Side-chain changes in a nanobody modelled against an HxlR-type protein

The target was an HTH hxlR-type domain-containing protein from Pseudomonadota.

Target sequence: MKWSELSDNWCPVARTLSVLGDRWTLLILRDCLLGLSRFEQFAESSGMTRHILADRLKRLVEAGILVRNPYSEAPKRYDYILTEKGQELAPALMTLRDWGKKHLPVRRASTS

Starting nanobody, numbered sequentially along the chain: EVQLVESGGGLVQAGGSLRLSCVASGIDISDHLMAWYRQPPGNERDWVATILGDIKLYADSVKGRFTVSRDNAKNTLYLQMNSLEPEDTATYYCWDQRRRIWGQGTLVTVSS

Backbone model:
Amino acid sequence: MKWSELSDNWCPVARTLSVLGDRWTLLILRDCLLGLSRFEQFAESSGMTRHILADRLKRLVEAGILVRNPYSEAPKRYDYILTEKGQELAPALMTLRDWGKKHLPVRRASTS
Amino acid sequence: EVQLVESGGGLVQAGGSLRLSCVASGIDISDHLMAWYRQPPGNERDWVATILGDIKLYADSVKGRFTVSRDNAKNTLYLQMNSLEPEDTATYYCWDQRRRIWGQGTLVTVSS
């Protein structure tokens, strides 16, 4: 099964995976719920390369899940904010967090 | 006109408690992603807590000490701050993600 074919799949879960079926994408969305909004904050939080992060943020903006907005003009700086569409994913992320806390415990606390 | 107005800041000794309020007017915030941020003197604005429906998330530095809540009947967001420490000294801001508006802030000073 090719990832590029998921967006036209009959199954809504498969179509969702065409946007979210990537570990970095879900971690960016978790970070947005934690109040992170700037590129550097996402990079520090996840440790993904800047190239991967830029690509995933672009895809999330194109999908209407995030919006990129200037928050400073001198110097010009941007943040990435959840849209209403993006906010609708919050319950799913919380379900994933709660399931992970219960079934996949680690020796150190999670921040999510 | 849409406004967020914070109140409840002041001077408190270490170990003390304060409750901050953020009253929204001109919008119904009951289904909005709302957050508290703080800006320590001479520093950047840092995320403190997020509330979206039943979801409540906290920065690690305040987890277990601060509680975010909302009273939909009063269209008001709260931040209960317990066990305050000098590093909690900051101007605290209420944020509405949907409208992208900040309140004017309320100063909290924690003395040793």
């Amino acid at each position: 099964m090719k990832w590029s074919e998921l967006s036209d799949n009959w199954c809504p879960v498969a179509r969702t995976l065409s946007v979210l079926g990537d570990r970095w994408t879900l971690l960016i969305l978790r970070d947005c719920l934690l109040g992170l909004s700037r590129f550097e904050q996402f990079a520090e939080s996840s440790g993904m390369t800047r190239h991967i992060l830029a690509d995933r943020l672009k895809r999330l903006v194109e999908a209407g899940i995030l919006v990129r907005n200037p928050y400073s003009e001198a110097p010009k700086r941007y943040d990435y904010i959840l849209t209403e569409k993006g906010q609708e994913l919050a319950p799913a992320l919380m379900t994933l967090r709660d399931w992970g806390k219960k079934h996949l415990p680690v020796r150190r606390a999670s921040t999510s | 006109e849409v406004q967020l107005v914070e109140s409840g800041g002041g001077l408190v000794q270490a170990g003390g408690s304060l409750r901050l309020s953020c009253v929204a007017s001109g919008i119904d915030i009951s289904d909005h992603l709302m957050a508290w941020y703080r800006q320590p003197p001479g520093n950047e604005r840092d995320w403190v807590a997020t509330i979206l429906g039943d979801i409540k998330l906290y920065a690690d530095s305040v987890k277990g000490r601060f509680t975010v809540s909302r009273d939909n009947a009063k269209n008001t967001l709260y931040l209960q701050m317990n066990s305050l420490e000098p590093e909690d000294t900051a101007t605290y801001y209420c944020w509405d993600q949907r409208r992208r508006i900040w309140g004017q802030g309320t100063l909290v000073t924690v003395s040793s």

All structures and binding effects described here came from computation, and none was measured.

The first mutant carried L33Y in CDR1, where the binder's leucine had only grazed target residues L33, L82 and Q87. The change was predicted to tighten the binder's grip greatly, and the mutant became the parent sequence. The tyrosine packed against the target's L33 and hydrogen-bonded to its backbone. Its longer, hydroxyl-tipped side chain probably reached a backbone group with which leucine could not pair.

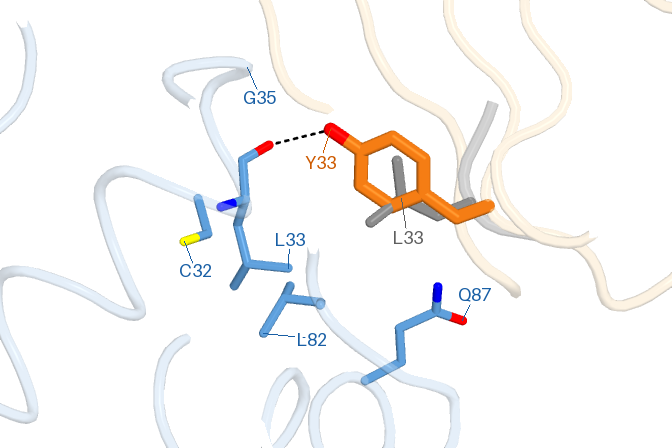
L33Y in the binder (old side chain gray, new orange) is shown with target residues C32, L33, L82 and Q87 (blue). Dashes in these pictures mark polar contacts in a single prediction; a bond that most other predictions lack is treated as absent in the text.

H32K+L52V+G53Y involved CDR1 and CDR2. The binder's H32 and G53 had no steady contact with the target, while L52 lay against target Q87. Swapping in these residues gave a stronger predicted binder, which became the parent sequence. K32 formed a salt bridge with target E84, V52 kept the Q87 contact, and Y53 covered target Q87, E88 and P91. Elsewhere, the binder's Y33 backbone gained a hydrogen bond to target Q87, and R100 gained one to the backbone of target P70. Both the charge pair and the added aromatic surface may have helped, but their shares could not be separated.

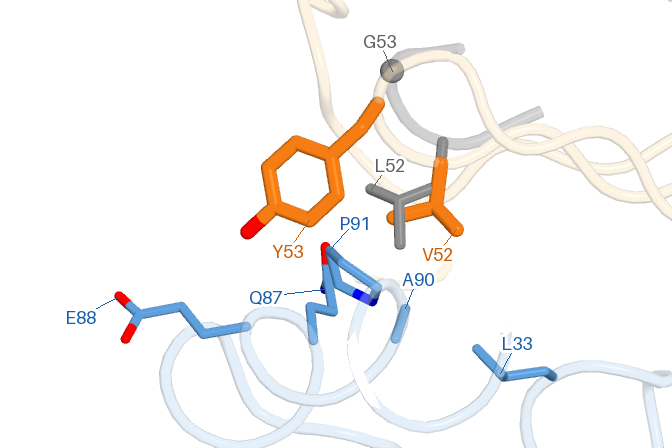
L52V and G53Y are shown with target Q87, E88, A90 and P91.

I55Q replaced a CDR2 isoleucine that rested on A90, P91 and M94 in a target helix. With this change, predicted binding fell sharply, and the parent sequence was kept. The mutant could not be placed reliably on the target. The three target side chains are nonpolar, so an amide there would probably give up its bonds to water without finding new partners.

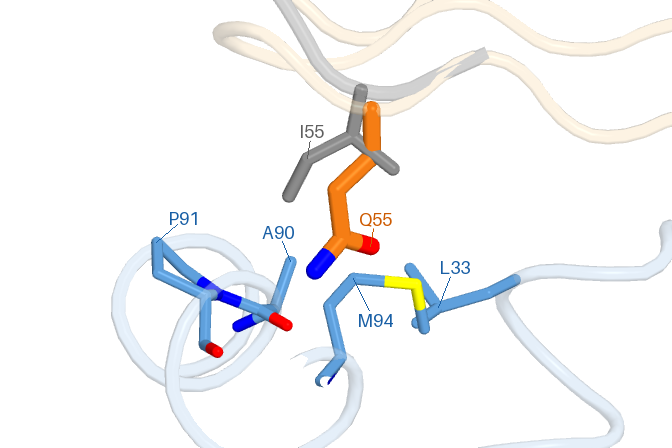
I55Q, laid onto the parent's pose, is shown with target A90, P91 and M94.

K32P+Y53R+I55R altered the lysine paired with target E84, the tyrosine over Q87, E88 and P91, and the isoleucine on A90, P91 and M94. In the model, the combination appeared to leave the binder much worse at binding, and it was not retained. No dependable arrangement of the complex emerged. Proline cannot form a salt bridge, and arginine at 55 would bring charge to a nonpolar patch, although neither explanation was tested alone.

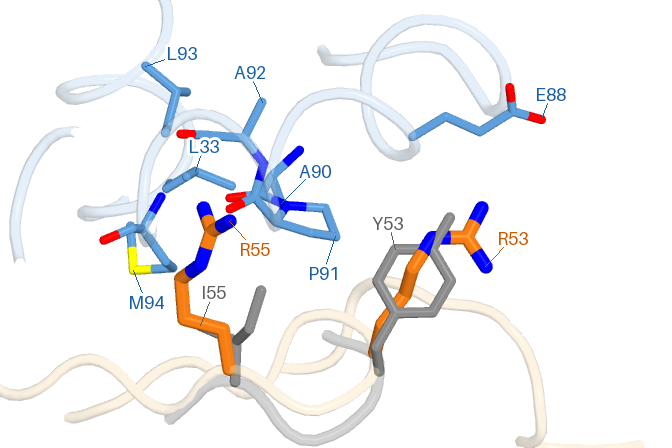
Y53R and I55R, laid onto the parent's pose, are shown with target E88, A90, P91 and M94.

The next mutant was Y33L+Y53I+R98Q. The binder's Y33 had hydrogen-bonded to the backbone of target C32 and L33, Y53 had covered Q87, E88 and P91, and R98 in CDR3 had only brushed E84. Binding was expected to be weaker than that of the parent sequence, which remained in place. Leucine at 33 touched target Q87 and kept the main-chain bond to it, but lost the bonds to C32 and L33. I53 reached only P91, and Q98 made little contact with E84 or Q87. Removing the two aromatic side chains plausibly cost both hydrogen bonds and buried surface.

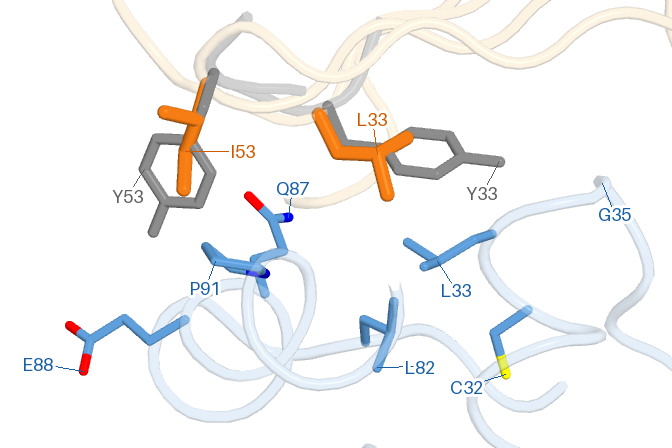
Y33L and Y53I are shown with target C32, L33, Q87, E88 and P91.

I55E put an acidic residue in place of the isoleucine on target A90, P91 and M94. This mutant was predicted to be a far weaker binder than the parent sequence and was discarded. Its position on the target was uncertain. Burying a carboxylate against nonpolar groups is costly, and the result agreed with I55Q in suggesting that this patch needed a hydrophobic partner.

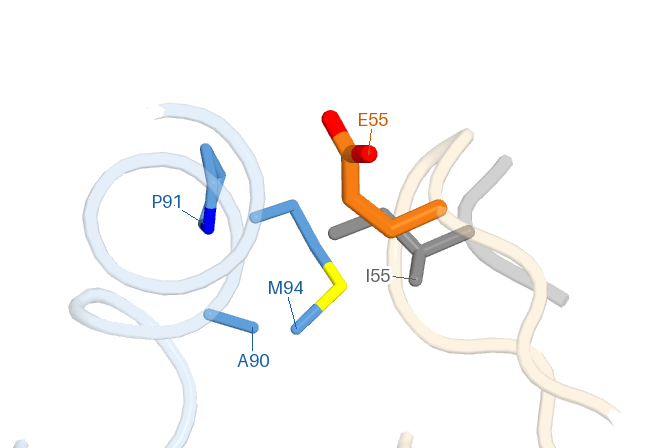
I55E is shown with target A90, P91 and M94.

K32R+Y53N+I55M changed the binder residues that met target E84, the Q87/E88/P91 surface and the A90/P91/M94 patch, respectively. The predicted grip loosened greatly, so the parent sequence was unchanged. The model found no convincing way to seat the mutant. Arginine preserved the charge and methionine the hydrophobicity, but both differ in shape from the residues they replaced, and asparagine offers much less surface than tyrosine. Any of these differences could have contributed.

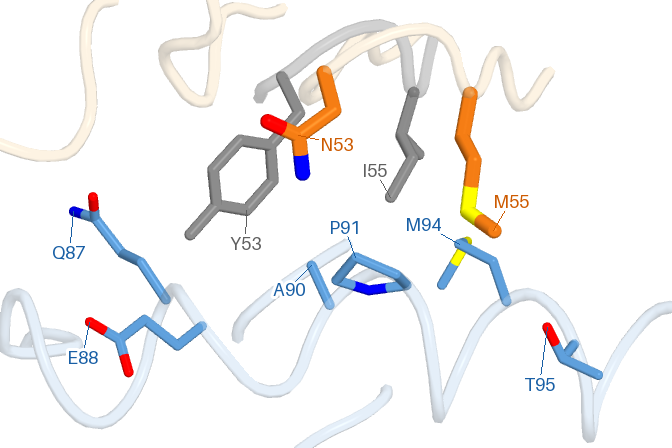
I55M and Y53N are shown with target Q87, E88, A90, P91 and M94.

V52H replaced the CDR2 valine lying against target Q87. Swapping in histidine left a much weaker predicted binder, which was not carried forward. No well-defined complex was obtained. Since both leucine and valine had been accommodated here, the polarity or rigid shape of the ring seemed a likelier obstacle than size alone.

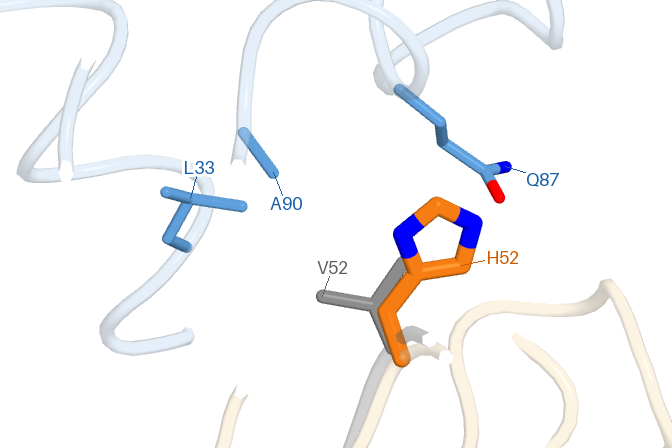
V52H, laid onto the parent's pose, is shown with target L33, Q87 and A90.

I55T+L57I+R100K involved two regions of the interface. In CDR2, I55 sat on target A90, P91 and M94, and L57 on L33, L34 and M94. In CDR3, R100 touched target N69, bonded to the P70 backbone and paired with D79. When these changes were applied, computed binding dropped steeply, and the parent sequence was retained. The mutant had no trustworthy placement. Threonine's hydroxyl may have suited the nonpolar patch poorly, as the other polar replacements suggested, but the two accompanying changes could not be excluded.

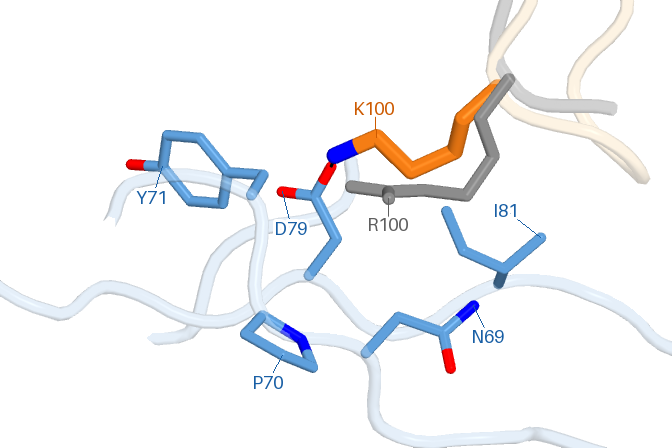
R100K is shown with target N69, P70, D79 and I81.

Y33I+I55M+R100H replaced the tyrosine bonded to the backbone of target C32 and L33, the isoleucine on A90, P91 and M94, and the arginine contacting N69, P70 and D79. The modelled binder appeared far worse at binding and was set aside. Its contacts could not be assigned with confidence. Isoleucine cannot reproduce the tyrosine's side-chain hydrogen bonds, which offered one possible cause among the three changes.

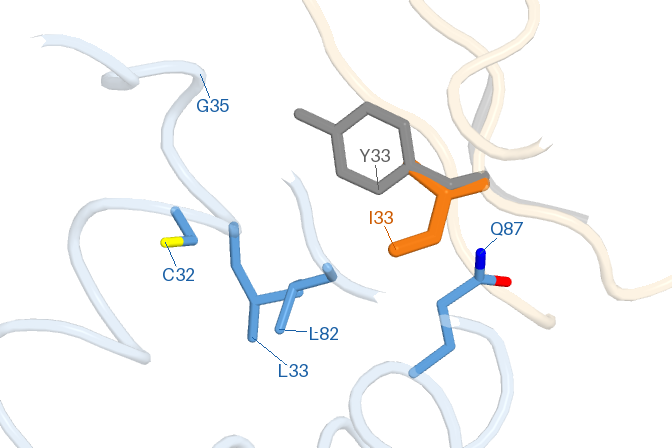
Y33I is shown with target C32, L33, L82 and Q87.

V52A shortened the valine next to target Q87. For this mutant, expected binding was much weaker than for the parent sequence, which was kept. The binder no longer settled into a credible position. Alanine probably left too little side chain against the target helix or beneath the binder's own loop. Together with V52H, this suggested a preference for a medium-sized aliphatic residue.

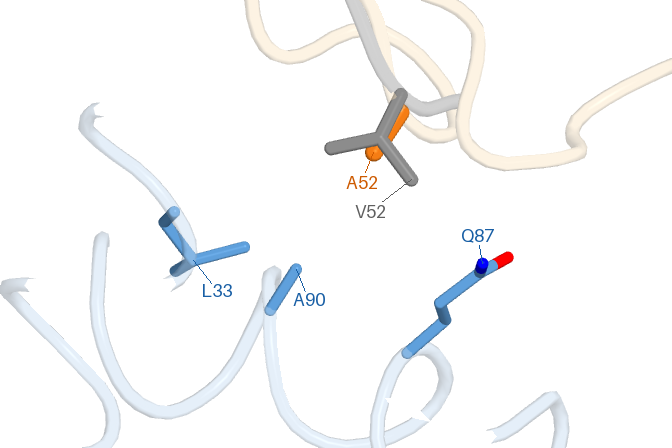
V52A is shown with target L33, Q87 and A90.

R98T replaced the CDR3 arginine that made only marginal contact with target E84. The mutant was predicted to bind more strongly and became the parent sequence. Threonine hydrogen-bonded to target Q87, and the interface shifted around it. The binder's Y33 and Q97 gained packing against target L82, and framework E44 formed a salt bridge with target R38. Meanwhile, Y53 lost contact with target Q87, and R100 lost its bonds to P70 and D79. A short hydroxyl-bearing side chain apparently served this spot better than a long charged one, although the rearrangement may also have mattered.

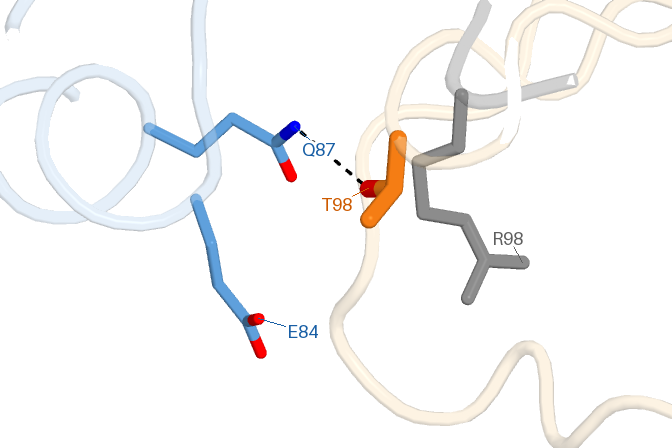
R98T is shown with target E84 and Q87.

V52S+Y53R+T98D changed the valine, which now rested on target A90, the tyrosine on E88 and P91, and the threonine bonded to Q87. These changes were predicted to loosen the grip severely and were not adopted. The geometry of the complex was unresolved. Serine shares the small size of the unfavorable alanine at 52, and aspartate at 98 might have been repelled by target E84, but no single cause was established.

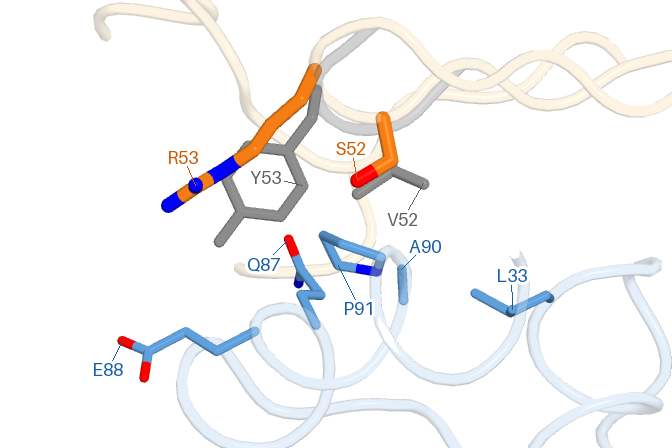
Y53R and V52S, laid onto the parent's pose, are shown with target Q87, E88, A90 and P91.

In V52N+I55F+W95Y, the original binder residues touched target A90, the A90/P91/M94 patch and, very lightly, I81. Introducing the three changes gave a far weaker predicted binder, leaving the parent sequence in place. No reliable binding mode was found. A polar amide at 52 and a bulky ring at 55 could each have disturbed the fit of CDR2 against the helix, while the effect of W95Y remained unknown.

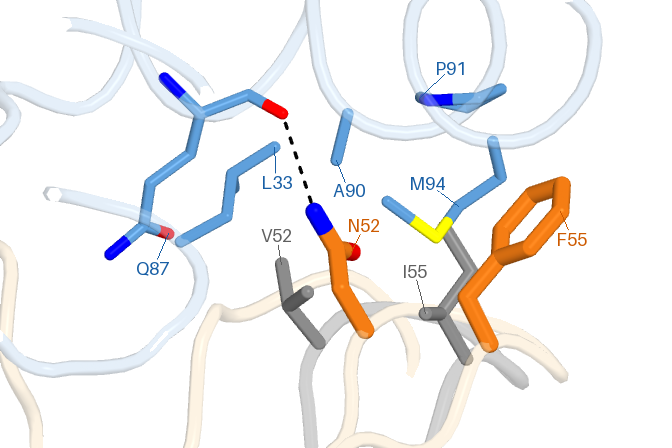
I55F and V52N are shown with target Q87, A90, P91 and M94.

Y33S replaced a tyrosine that by then packed against target L33, L82 and Q87, in addition to making its hydrogen bonds. With serine in its place, predicted binding went down sharply, and the mutant was dropped. It could not be positioned with any certainty. Serine retains a hydroxyl but lacks both the reach and the packing surface of the ring, so a hydroxyl alone was apparently insufficient.

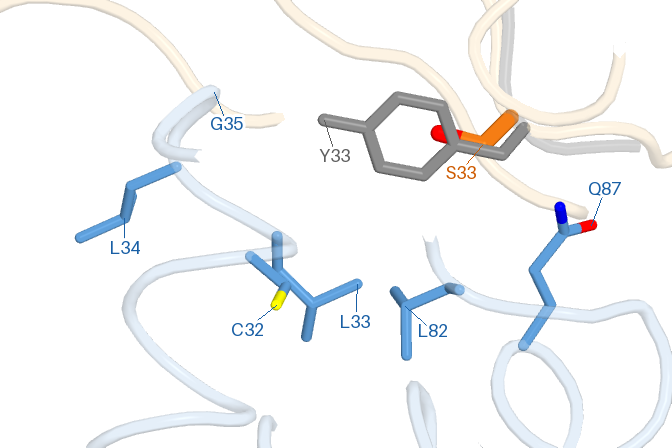
Y33S is shown with target C32, L33, L82 and Q87.

S30K+K56I+R100A changed two binder residues without steady target contacts, S30 in CDR1 and K56 in CDR2, along with R100, which then bonded to target N69 and lay against N69 and I81. In the model, this mutant appeared better at binding, and it became the parent sequence. K30 and I56 made no lasting contacts either, and A100 only skimmed N69 and I81. The binder's W95 gained packing on target I81, while Y33 lost its bond to the backbone of target L33. These contacts did not readily explain the gain, though they showed that the arginine was dispensable in this combination.

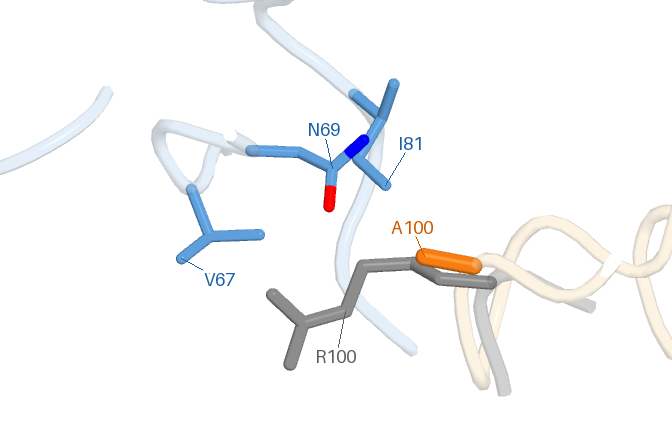
R100A is shown with target V67, N69 and I81.

T98Q lengthened the residue that touched target E84 and hydrogen-bonded to Q87. Binding was expected to be weaker than that of the parent sequence, which was retained. Glutamine lost the bond and barely reached E84. The binder's Y33 also lost packing on target Q87, and Q97 lost its bond to the target L82 backbone, despite new Q87 contacts from the binder's D31 backbone and V52. Like arginine before it, glutamine was probably too long to place its polar group where threonine did.

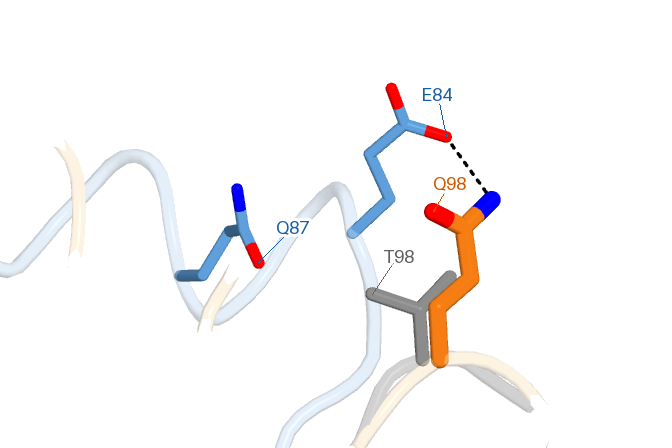
T98Q is shown with target E84 and Q87.

Y33L+Y53F+I55L replaced the tyrosine bonded to the backbone of target C32 and packed on L33, L82 and Q87, the tyrosine on E88 and P91, and the isoleucine on A90, P91 and M94. The mutant was a much weaker predicted binder than the parent sequence and was not kept. F53 and L55 touched the same target residues as their predecessors. Leucine at 33, however, retained only the Q87 contacts, and the binder's W95 lost its packing on target I81. This pattern and the earlier L33Y result pointed to position 33, although subtler costs at 53 or 55 remained possible.

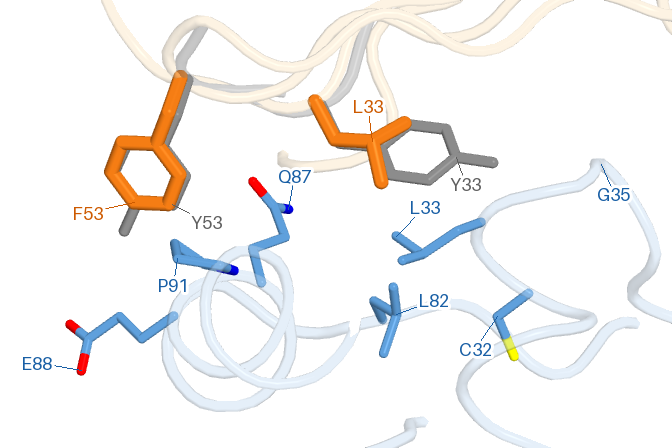
Y33L and Y53F are shown with target C32, L33, L82, Q87, E88 and P91.

The best design overall carried S30K+H32K+L33Y+L52V+G53Y+K56I+R98T+R100A. It was predicted to bind far better than the starting nanobody, and its interface was modelled with confidence.

Final sequence: EVQLVESGGGLVQAGGSLRLSCVASGIDIKDKYMAWYRQPPGNERDWVATIVYDIILYADSVKGRFTVSRDNAKNTLYLQMNSLEPEDTATYYCWDQTRAIWGQGTLVTVSS

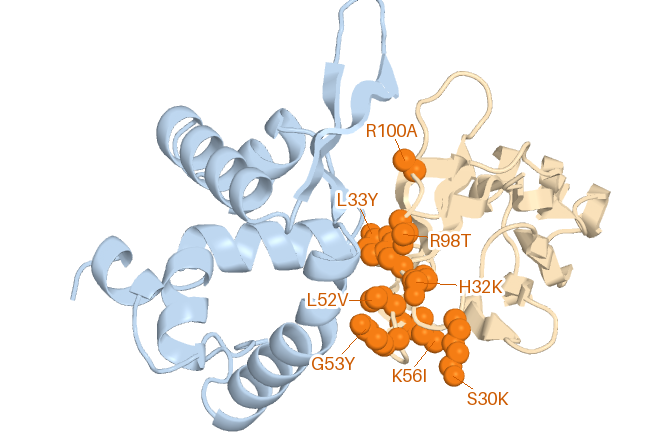
The whole final complex is shown with the target in pale blue, the binder in pale orange and the side chains that differ from the start as orange spheres.

Taken together, the predictions favored a binder that combined hydrogen bonds to the target's backbone with closely fitted nonpolar packing. Tyrosine at binder position 33 was the best-supported gain, reaching the backbone of target C32 while covering L33, L82 and Q87. CDR2 was best served by a medium-sized aliphatic residue at 52, isoleucine at 55 against target A90, P91 and M94, and, on less direct evidence, an aromatic residue at 53 over E88 and P91. Beside these, the predictions favored a short hydrogen-bonding threonine at 98 for target Q87 and were consistent with lysine at 32 opposite E84.

The rest of the modelled interface came from residues retained from the start. The binder's Y37, T50 and Q97 bonded to the backbone of target G35, L33 and L82, respectively, and its E44 paired with target R38. Binder W47, L57 and W95 supplied packing against target L34/G35, L33/L34/M94 and I81, in that order. The predictions argued against polar or charged residues at binder position 55, alanine or histidine at 52, long side chains at 98 and any loss of the tyrosine at 33.